Designing a minibinder for a bacterial DUF721 domain-containing protein

Target sequence: MIRANQVMPAVVAEVVRKAPLTPEKVAFAWRLAVGPAIDKATTVRLADNGILYVRAESPAWLAAVRKSTSLIHIRMTDLLGEDTVKKVEFS

Starting binder, 77 residues: SEEEEEEEELLQKMKKALILLAENGPPKDAEKLLKLFKKLEEKLGKKFPDHKDLIKSLFKFLVAIVKHKAEEAKEEQ

In silico complex, binder last:
Amino acid sequence: MIRANQVMPAVVAEVVRKAPLTPEKVAFAWRLAVGPAIDKATTVRLADNGILYVRAESPAWLAAVRKSTSLIHIRMTDLLGEDTVKKVEFS
Amino acid sequence: SEEEEEEEELLQKMKKALILLAENGPPKDAEKLLKLFKKLEEKLGKKFPDHKDLIKSLFKFLVAIVKHKAEEAKEEQ
């Protein structure tokens, strides 16, 4: 049984999955995947070739994001679609 | 409990309705839909105070979807 306060994030994720693929969806999916602190310190865009480009505002934030690359890729693929995100690159 | 099951069912119904709106684009009355989103955001924020920021972000995203679909409709005319 899932308590009501844990169901809300699941509802949000399902809404995002069903939404059309737009820059806004990519940005919101990123916020869901990495949380508000990392999202505030980073920007993201999905290129037409499936590469997710991530920029961090400091080397410390970049290092933190790079350590989570595999988890980020899994979470973004789940939200955006398996064939949508092919690779995560840091710039 | 029965209260938790009722909350779960309400959330699933709300989820289905929100997904339908996101997939199908803006209705004729986009302004009415945006007003409804504001009311829903307030209601959900009160019911789930621990998720208030997430709920705010969700409805901001839903507003962006409505505006994007409205712009597509104009360009096709």

The site is mostly helical. It combines the target's nonpolar V7, M8, V11, V12, V15 and F28, its charged E14, K18 and E24, and a loop containing A19, P20 and T22. All structures and binding effects here are computed, and none has been checked by experiment. Each trial makes replacements in the binder and is compared with the current lead, initially the starting design.

What does K15A+L58Y+A64K do? Binder K15 lies against target V11 and E14, L58 against V12 and F28, and A64 against E24.

Prediction: Predicted binding is much weaker, and no reliable pose emerges. Tyrosine may be too bulky or polar for the leucine's place, though any of the replacements could contribute.

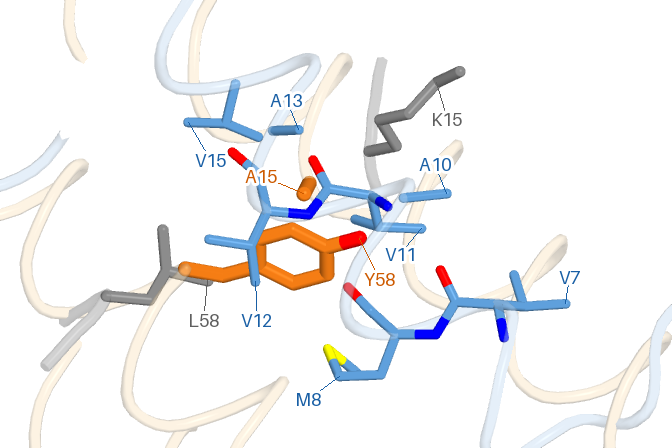
K15A and L58Y on the earlier pose near target V11, V12 and V15, with old side chains gray, new ones orange and target residues blue. In every panel, a dashed line is a polar contact in that particular model; the description keeps to bonds found in a majority of the models.

How does H68R fare? This histidine in the binder's third helix only grazes target T22.

Prediction: Predicted binding is stronger, and the variant becomes the current lead. R68 forms a salt bridge with target E24, probably because arginine offers more reach and a dependable positive charge.

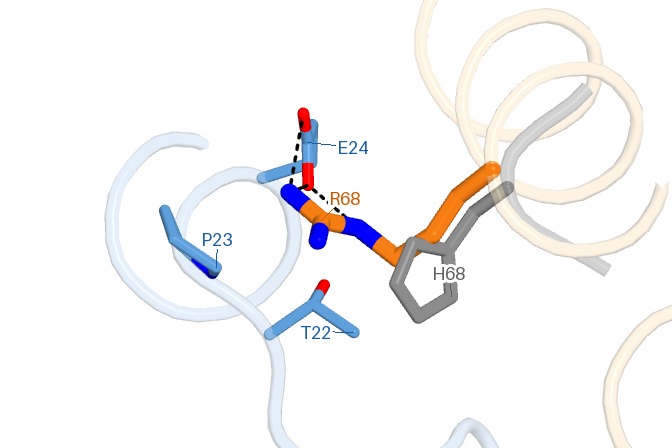
H68R beside target T22, P23 and E24.

What follows from A22H+K47L+I65V? Binder A22 brushes target A19 and P20, I65 brushes A19, and K47 has no lasting contact.

Prediction: This is a poorer predicted binder. H22 hydrogen-bonds to the backbone of target K18, but V65 makes no stable contact and binder F61 loses target V16. The new bond apparently cannot offset the lost packing.

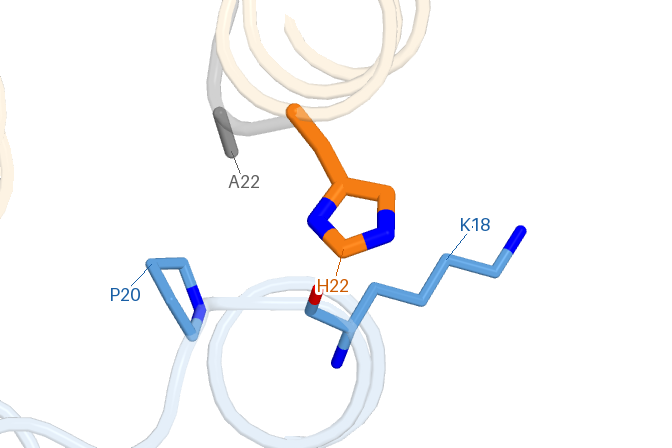
A22H near target K18 and P20, with the old binder laid onto the new pose.

What about H51Q+S57G+E75A? Binder H51, in a loop, hydrogen-bonds to the backbone of target N5 and touches M8 and P9. S57 meets target F28 and hydrogen-bonds to R31, while E75 has no partner.

Prediction: Predicted binding is improved, and all three replacements carry forward. Q51 keeps the backbone bond and the M8 contact, G57 only skims F28, and binder L44 gains target M8. Several other contacts disappear, so the gain has no clear explanation.

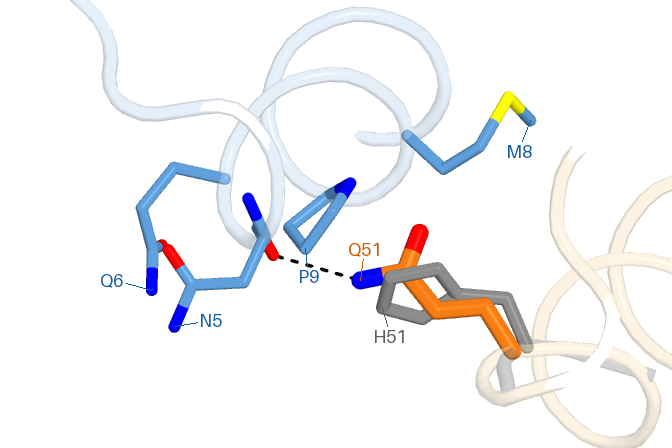
H51Q beside target N5, M8 and P9.

How does the binder respond to A22K+L58N+A64S? Its A22 rests on target A19, L58 on V12 and V15, and A64 on E24.

Prediction: It becomes a far poorer predicted binder, with no trustworthy pose. All three side chains turn polar, and asparagine seems particularly ill suited to covering valines.

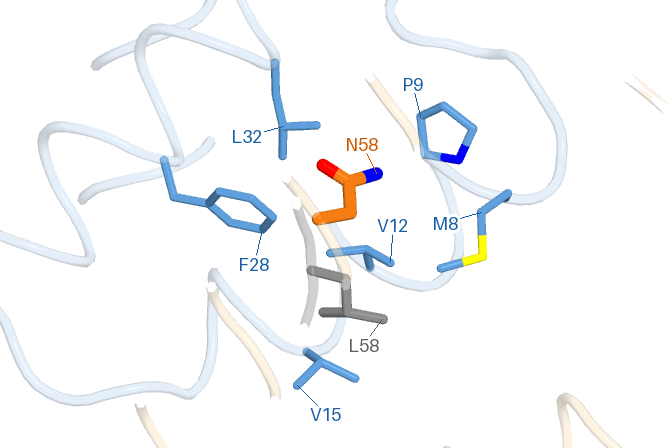
L58N near target V12, V15 and F28.

What does I55T do alone? Binder I55, in the third helix, packs against target M8.

Prediction: Predicted binding is essentially unchanged, so the current lead stays. T55 only grazes M8, while binder F48 picks up target V7. The full bulk of isoleucine appears dispensable here.

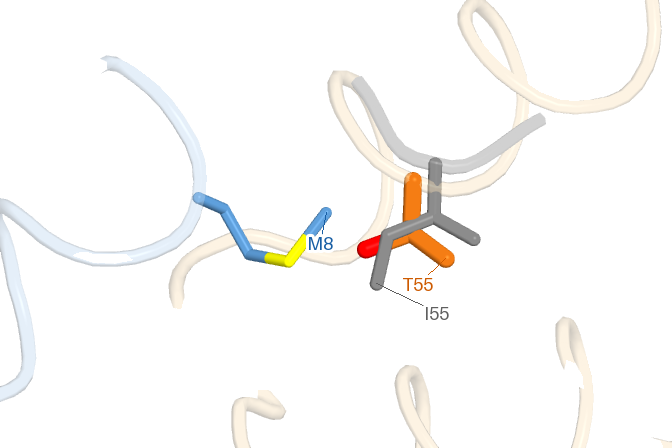
I55T beside target M8.

What comes of E23K+Q51W+G57S? Binder E23 lies against target K18, Q51 bonds to the N5 backbone and touches M8, and G57 skims F28.

Prediction: Predicted binding is greatly reduced. K23 brings a positive charge close to target K18, and W51 touches N5, M8 and P9 without the hydrogen bond. Binder L44 and F48 also lose M8. These costs plausibly outweigh the restored bond from S57 to target R31.

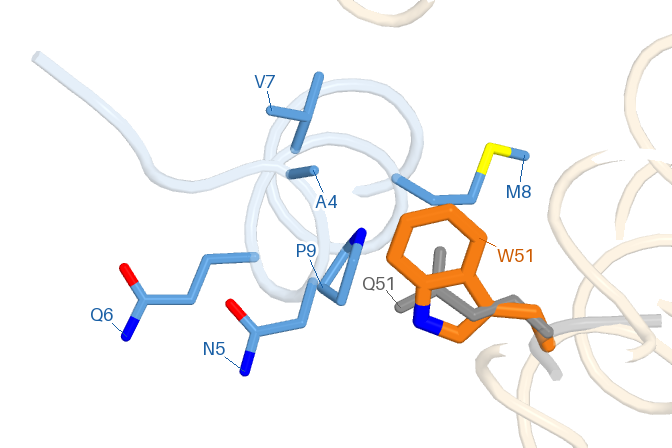
Q51W near target N5, M8 and P9.

How does L11I+K16A+L18V compare? In the binder's first helix, L11 touches target V7, L18 brushes V11 and V15, and K16 has no regular contact.

Prediction: Predicted binding stays about level, and the variant is not kept. I11 meets target V11 and V18 settles against V15, but binder I19 loses target V15 and K18. Gains and losses seem to cancel.

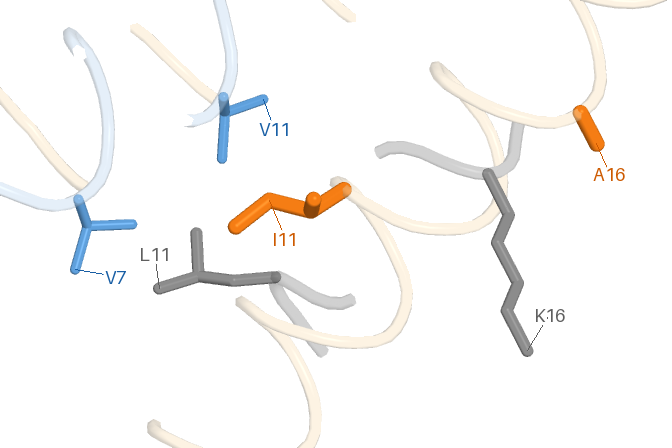
L11I and K16A, shown with target V7 and V11.

What happens with K15Q+L58N+R68Y? Binder K15 contacts target V11 and E14, L58 covers V12 and V15, and R68 touches T22 and pairs with E24.

Prediction: Much weaker binding is predicted, without a dependable pose. The variant gives up both a salt-bridging charge and a nonpolar contact, and either loss could matter.

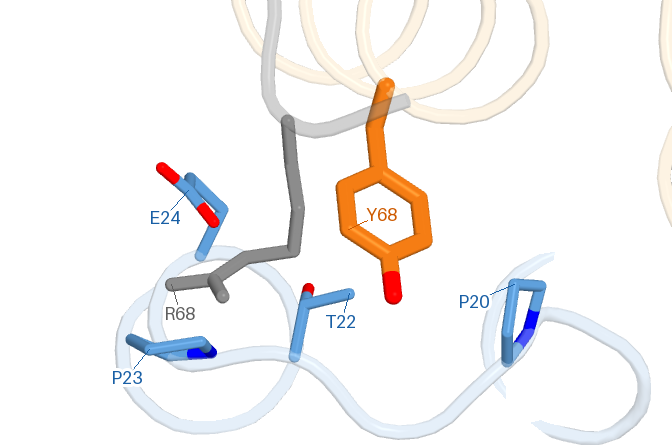
R68Y near target P20, T22, P23 and E24.

What is the effect of E5K+L18V+I55T? Binder E5 has no target partner, L18 brushes target V11 and V15, and I55 rests on M8.

Prediction: This is a far better predicted binder and becomes the current lead. V18 fits against target V15, K18 and A19, T55 keeps M8, and K5 has no steady contact. Binder M14, A22 and F48 gain target V15, P20 and V7, respectively. Smaller side chains may let the helices seat differently, but L18V and I55T each appeared in earlier neutral trials, so no single replacement earns the credit.

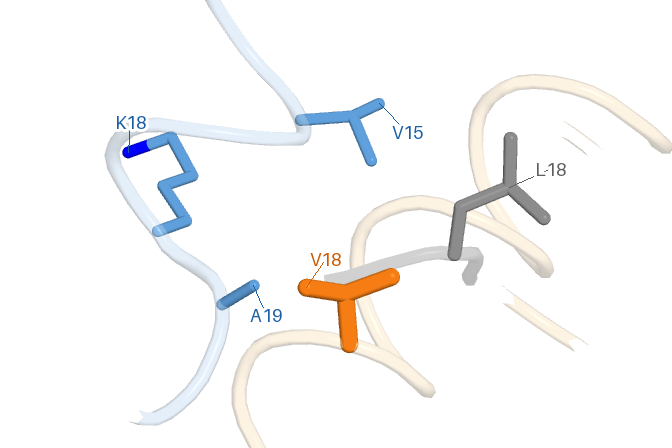
L18V near target V15, K18 and A19, with the old binder laid onto the new pose.

What does K15R+E23K+K60S bring? Binder K15 now forms a salt bridge with target E14, while E23 and K60 make no lasting contact.

Prediction: Predicted binding is reduced. R15 preserves the bridge, and K23 and S60 remain unengaged, so the contacts do not explain the decline.

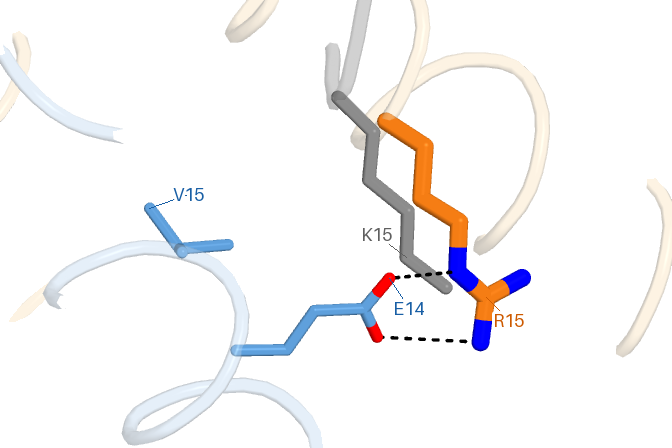
K15R beside target E14 and V15.

How does E31K+K38R+G45V turn out? All three positions lie in the binder's second helix, and none steadily touches the target.

Prediction: Predicted binding is much weaker. The new residues make no stable contact either, yet the binder's first helix loses contacts with target K18, A19 and P20. An indirect change in shape is possible, perhaps from replacing a flexible glycine with branched valine.

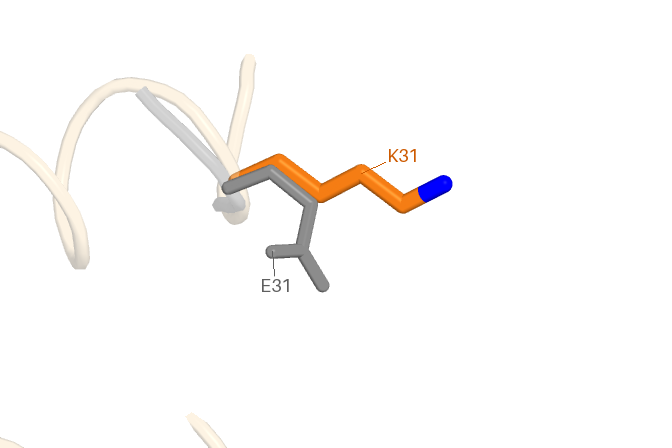
E31K, with no target residue close enough to draw.

What results from Q51E+T55S+F61I? Binder Q51 touches target N5 and M8, T55 touches M8, and F61 spans A19, E24, K25 and F28.

Prediction: The variant is a much poorer predicted binder, and its placement is uncertain. Isoleucine probably cannot cover the same surface as the aromatic ring, although the replacements near M8 may also hurt.

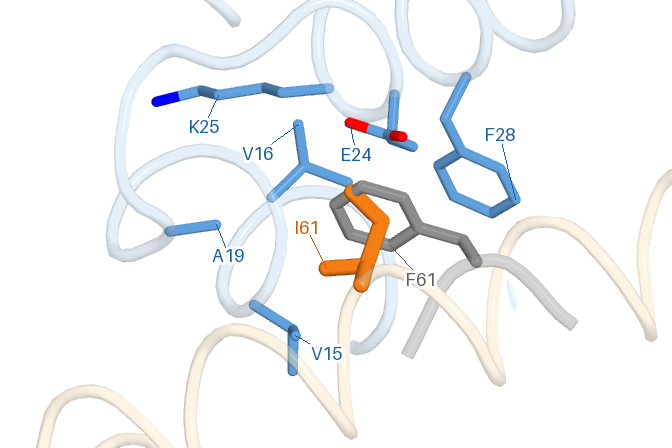
F61I near target A19, E24, K25 and F28.

And K15H+L58R+I65L? Binder K15 pairs with target E14, L58 lies on V12, V15 and F28, and I65 on P20 and T22.

Prediction: Predicted binding is sharply reduced, with no credible pose. Burying arginine's charge in a nonpolar patch is a likely cost, and histidine is a less dependable partner for E14.

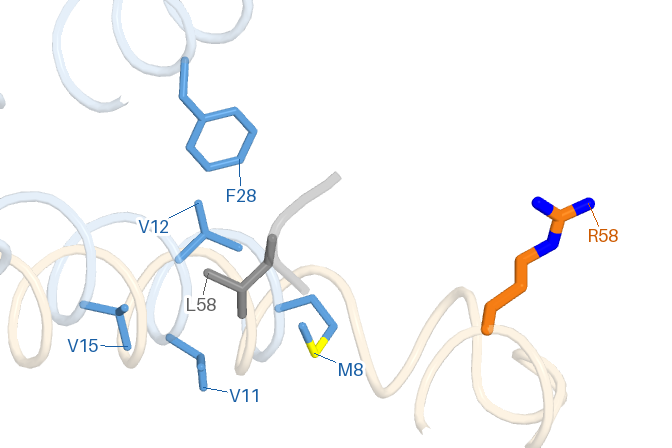
L58R on the earlier pose, near target V12, V15 and F28.

What changes with A22H+D29E+K60S? Binder A22 sits against target P20, while D29, in a loop, and K60 have no steady partners.

Prediction: Predicted binding comes out far weaker. H22 touches target K18, A19 and P20 and bonds to the K18 backbone, but binder I19 loses K18 and T55 loses M8. The larger ring may shift the binder.

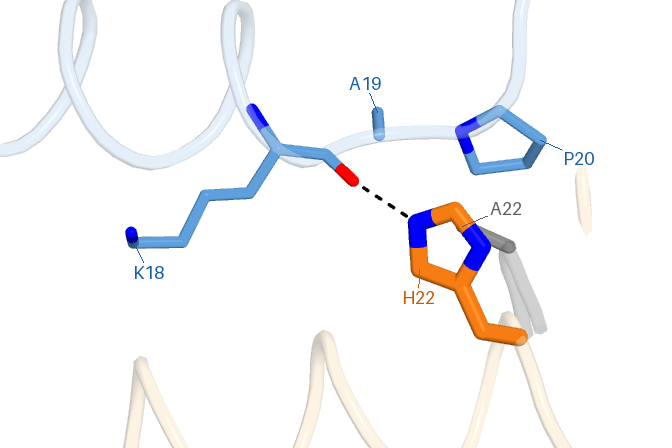
A22H beside target K18, A19 and P20.

How does L21M+L44I+R68I perform? Binder L21 grazes target P20, L44 contacts M8, and R68 runs along T22, P23 and E24, forming its salt bridge.

Prediction: It is a far poorer predicted binder. I44 retains M8, M21 makes no lasting contact, and I68 touches E24 without a charge to pair with it. Losing the bridge plausibly contributes, consistent with the earlier gain from H68R.

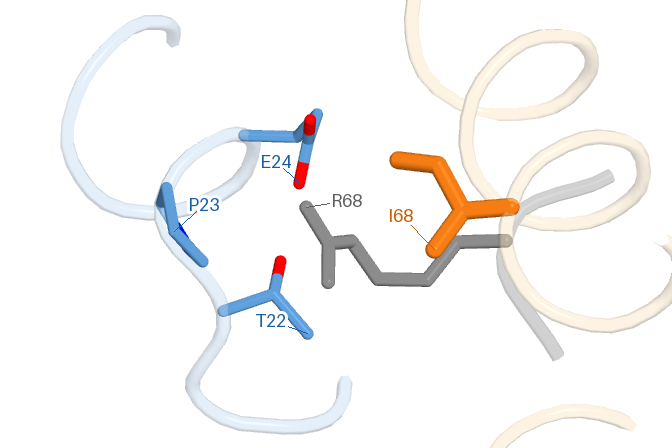
R68I beside target T22, P23 and E24.

What does A22H do by itself? The binder's alanine rests against target P20.

Prediction: Predicted binding is greatly reduced. H22 still touches P20, but binder I65 loses target P20 and T22, and K69 loses P20. This single replacement suggests that histidine's bulk keeps the third helix off the target loop.

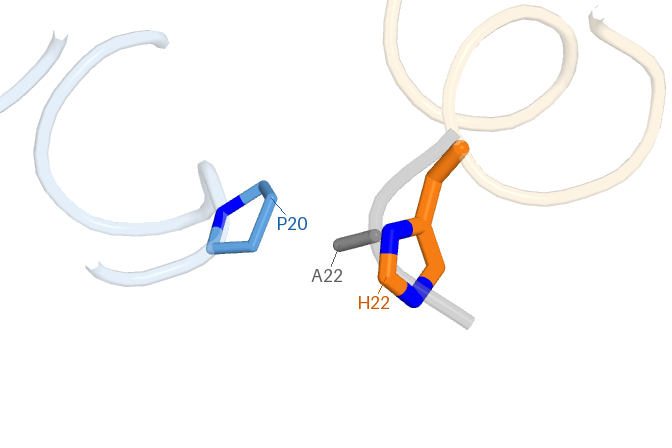
A22H near target P20, with the old binder laid onto the new pose.

What about K15R+A22H+T55I? Binder K15 pairs with target E14, A22 touches P20, and T55 touches M8.

Prediction: Again, predicted binding is much weaker. R15 keeps the bridge, I55 keeps M8, and H22 bonds to the backbone of target K18 and A19. Binder V18 loses those same two residues, which fits crowding by histidine.

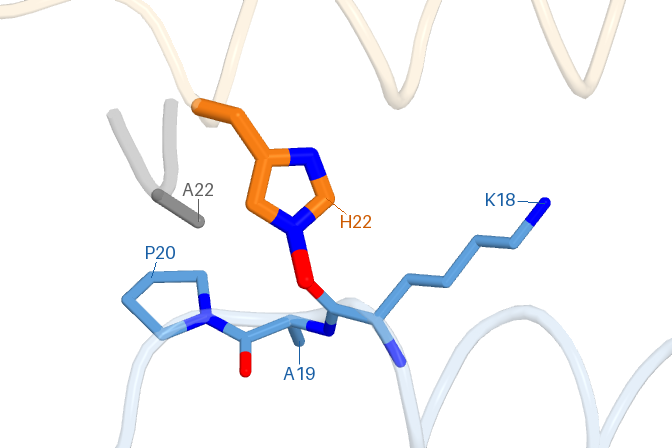
A22H beside target K18, A19 and P20.

What does A22L+F48L+Q51W do? Binder A22 meets target P20, F48 covers V7 and M8, and Q51 contacts N5 and M8.

Prediction: Predicted binding is far weaker, and the pose is unresolved. Leucine may crowd the target loop, while the other replacements may disturb the fit around M8.

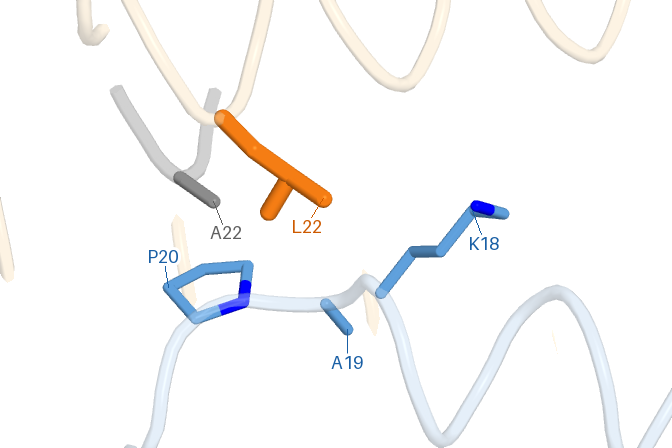
A22L on the earlier pose, near target K18, A19 and P20.

The best design overall carries E5K+L18V+H51Q+I55T+S57G+H68R+E75A. Its predicted binding is much stronger than the starting design's, and its interface is modeled with confidence.

Final sequence: SEEEKEEEELLQKMKKAVILLAENGPPKDAEKLLKLFKKLEEKLGKKFPDQKDLTKGLFKFLVAIVKRKAEEAKAEQ

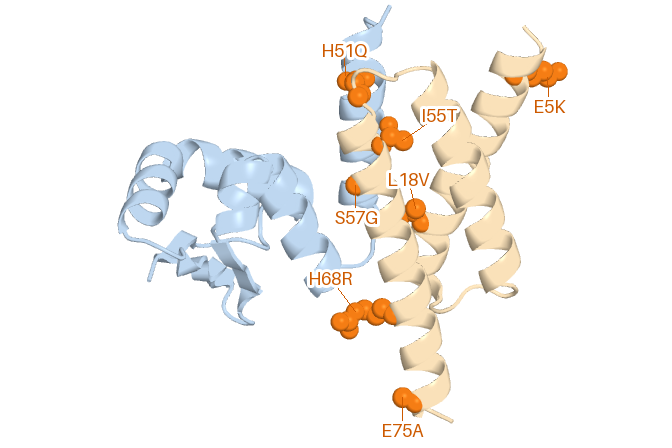
The final complex, with the target pale blue, the binder pale orange and side chains that differ from the start as orange spheres.

What does this target want from a binder? The predictions favor well-fitted nonpolar packing flanked by complementary charges. Binder L58 covers target V12, V15 and F28, with aromatic F61 alongside. Binder L44, F48, L54 and T55 surround target M8, and polar Q51 meets N5. Compact V18 and small A22 suit the target's V15 to P20 stretch, where I65 also reaches P20. Positive R68 and K15 pair with target E24 and E14, and the benefit of arginine at binder position 68 is shown in isolation.

The predictions disfavor larger residues at binder position 22, most clearly histidine, even when it adds hydrogen bonds. On the less direct evidence of combined replacements, they also argue against polar or charged residues at binder position 58, losing the ring at 61 or the charge at 68, tryptophan at 51, and lysine at 23 near target K18.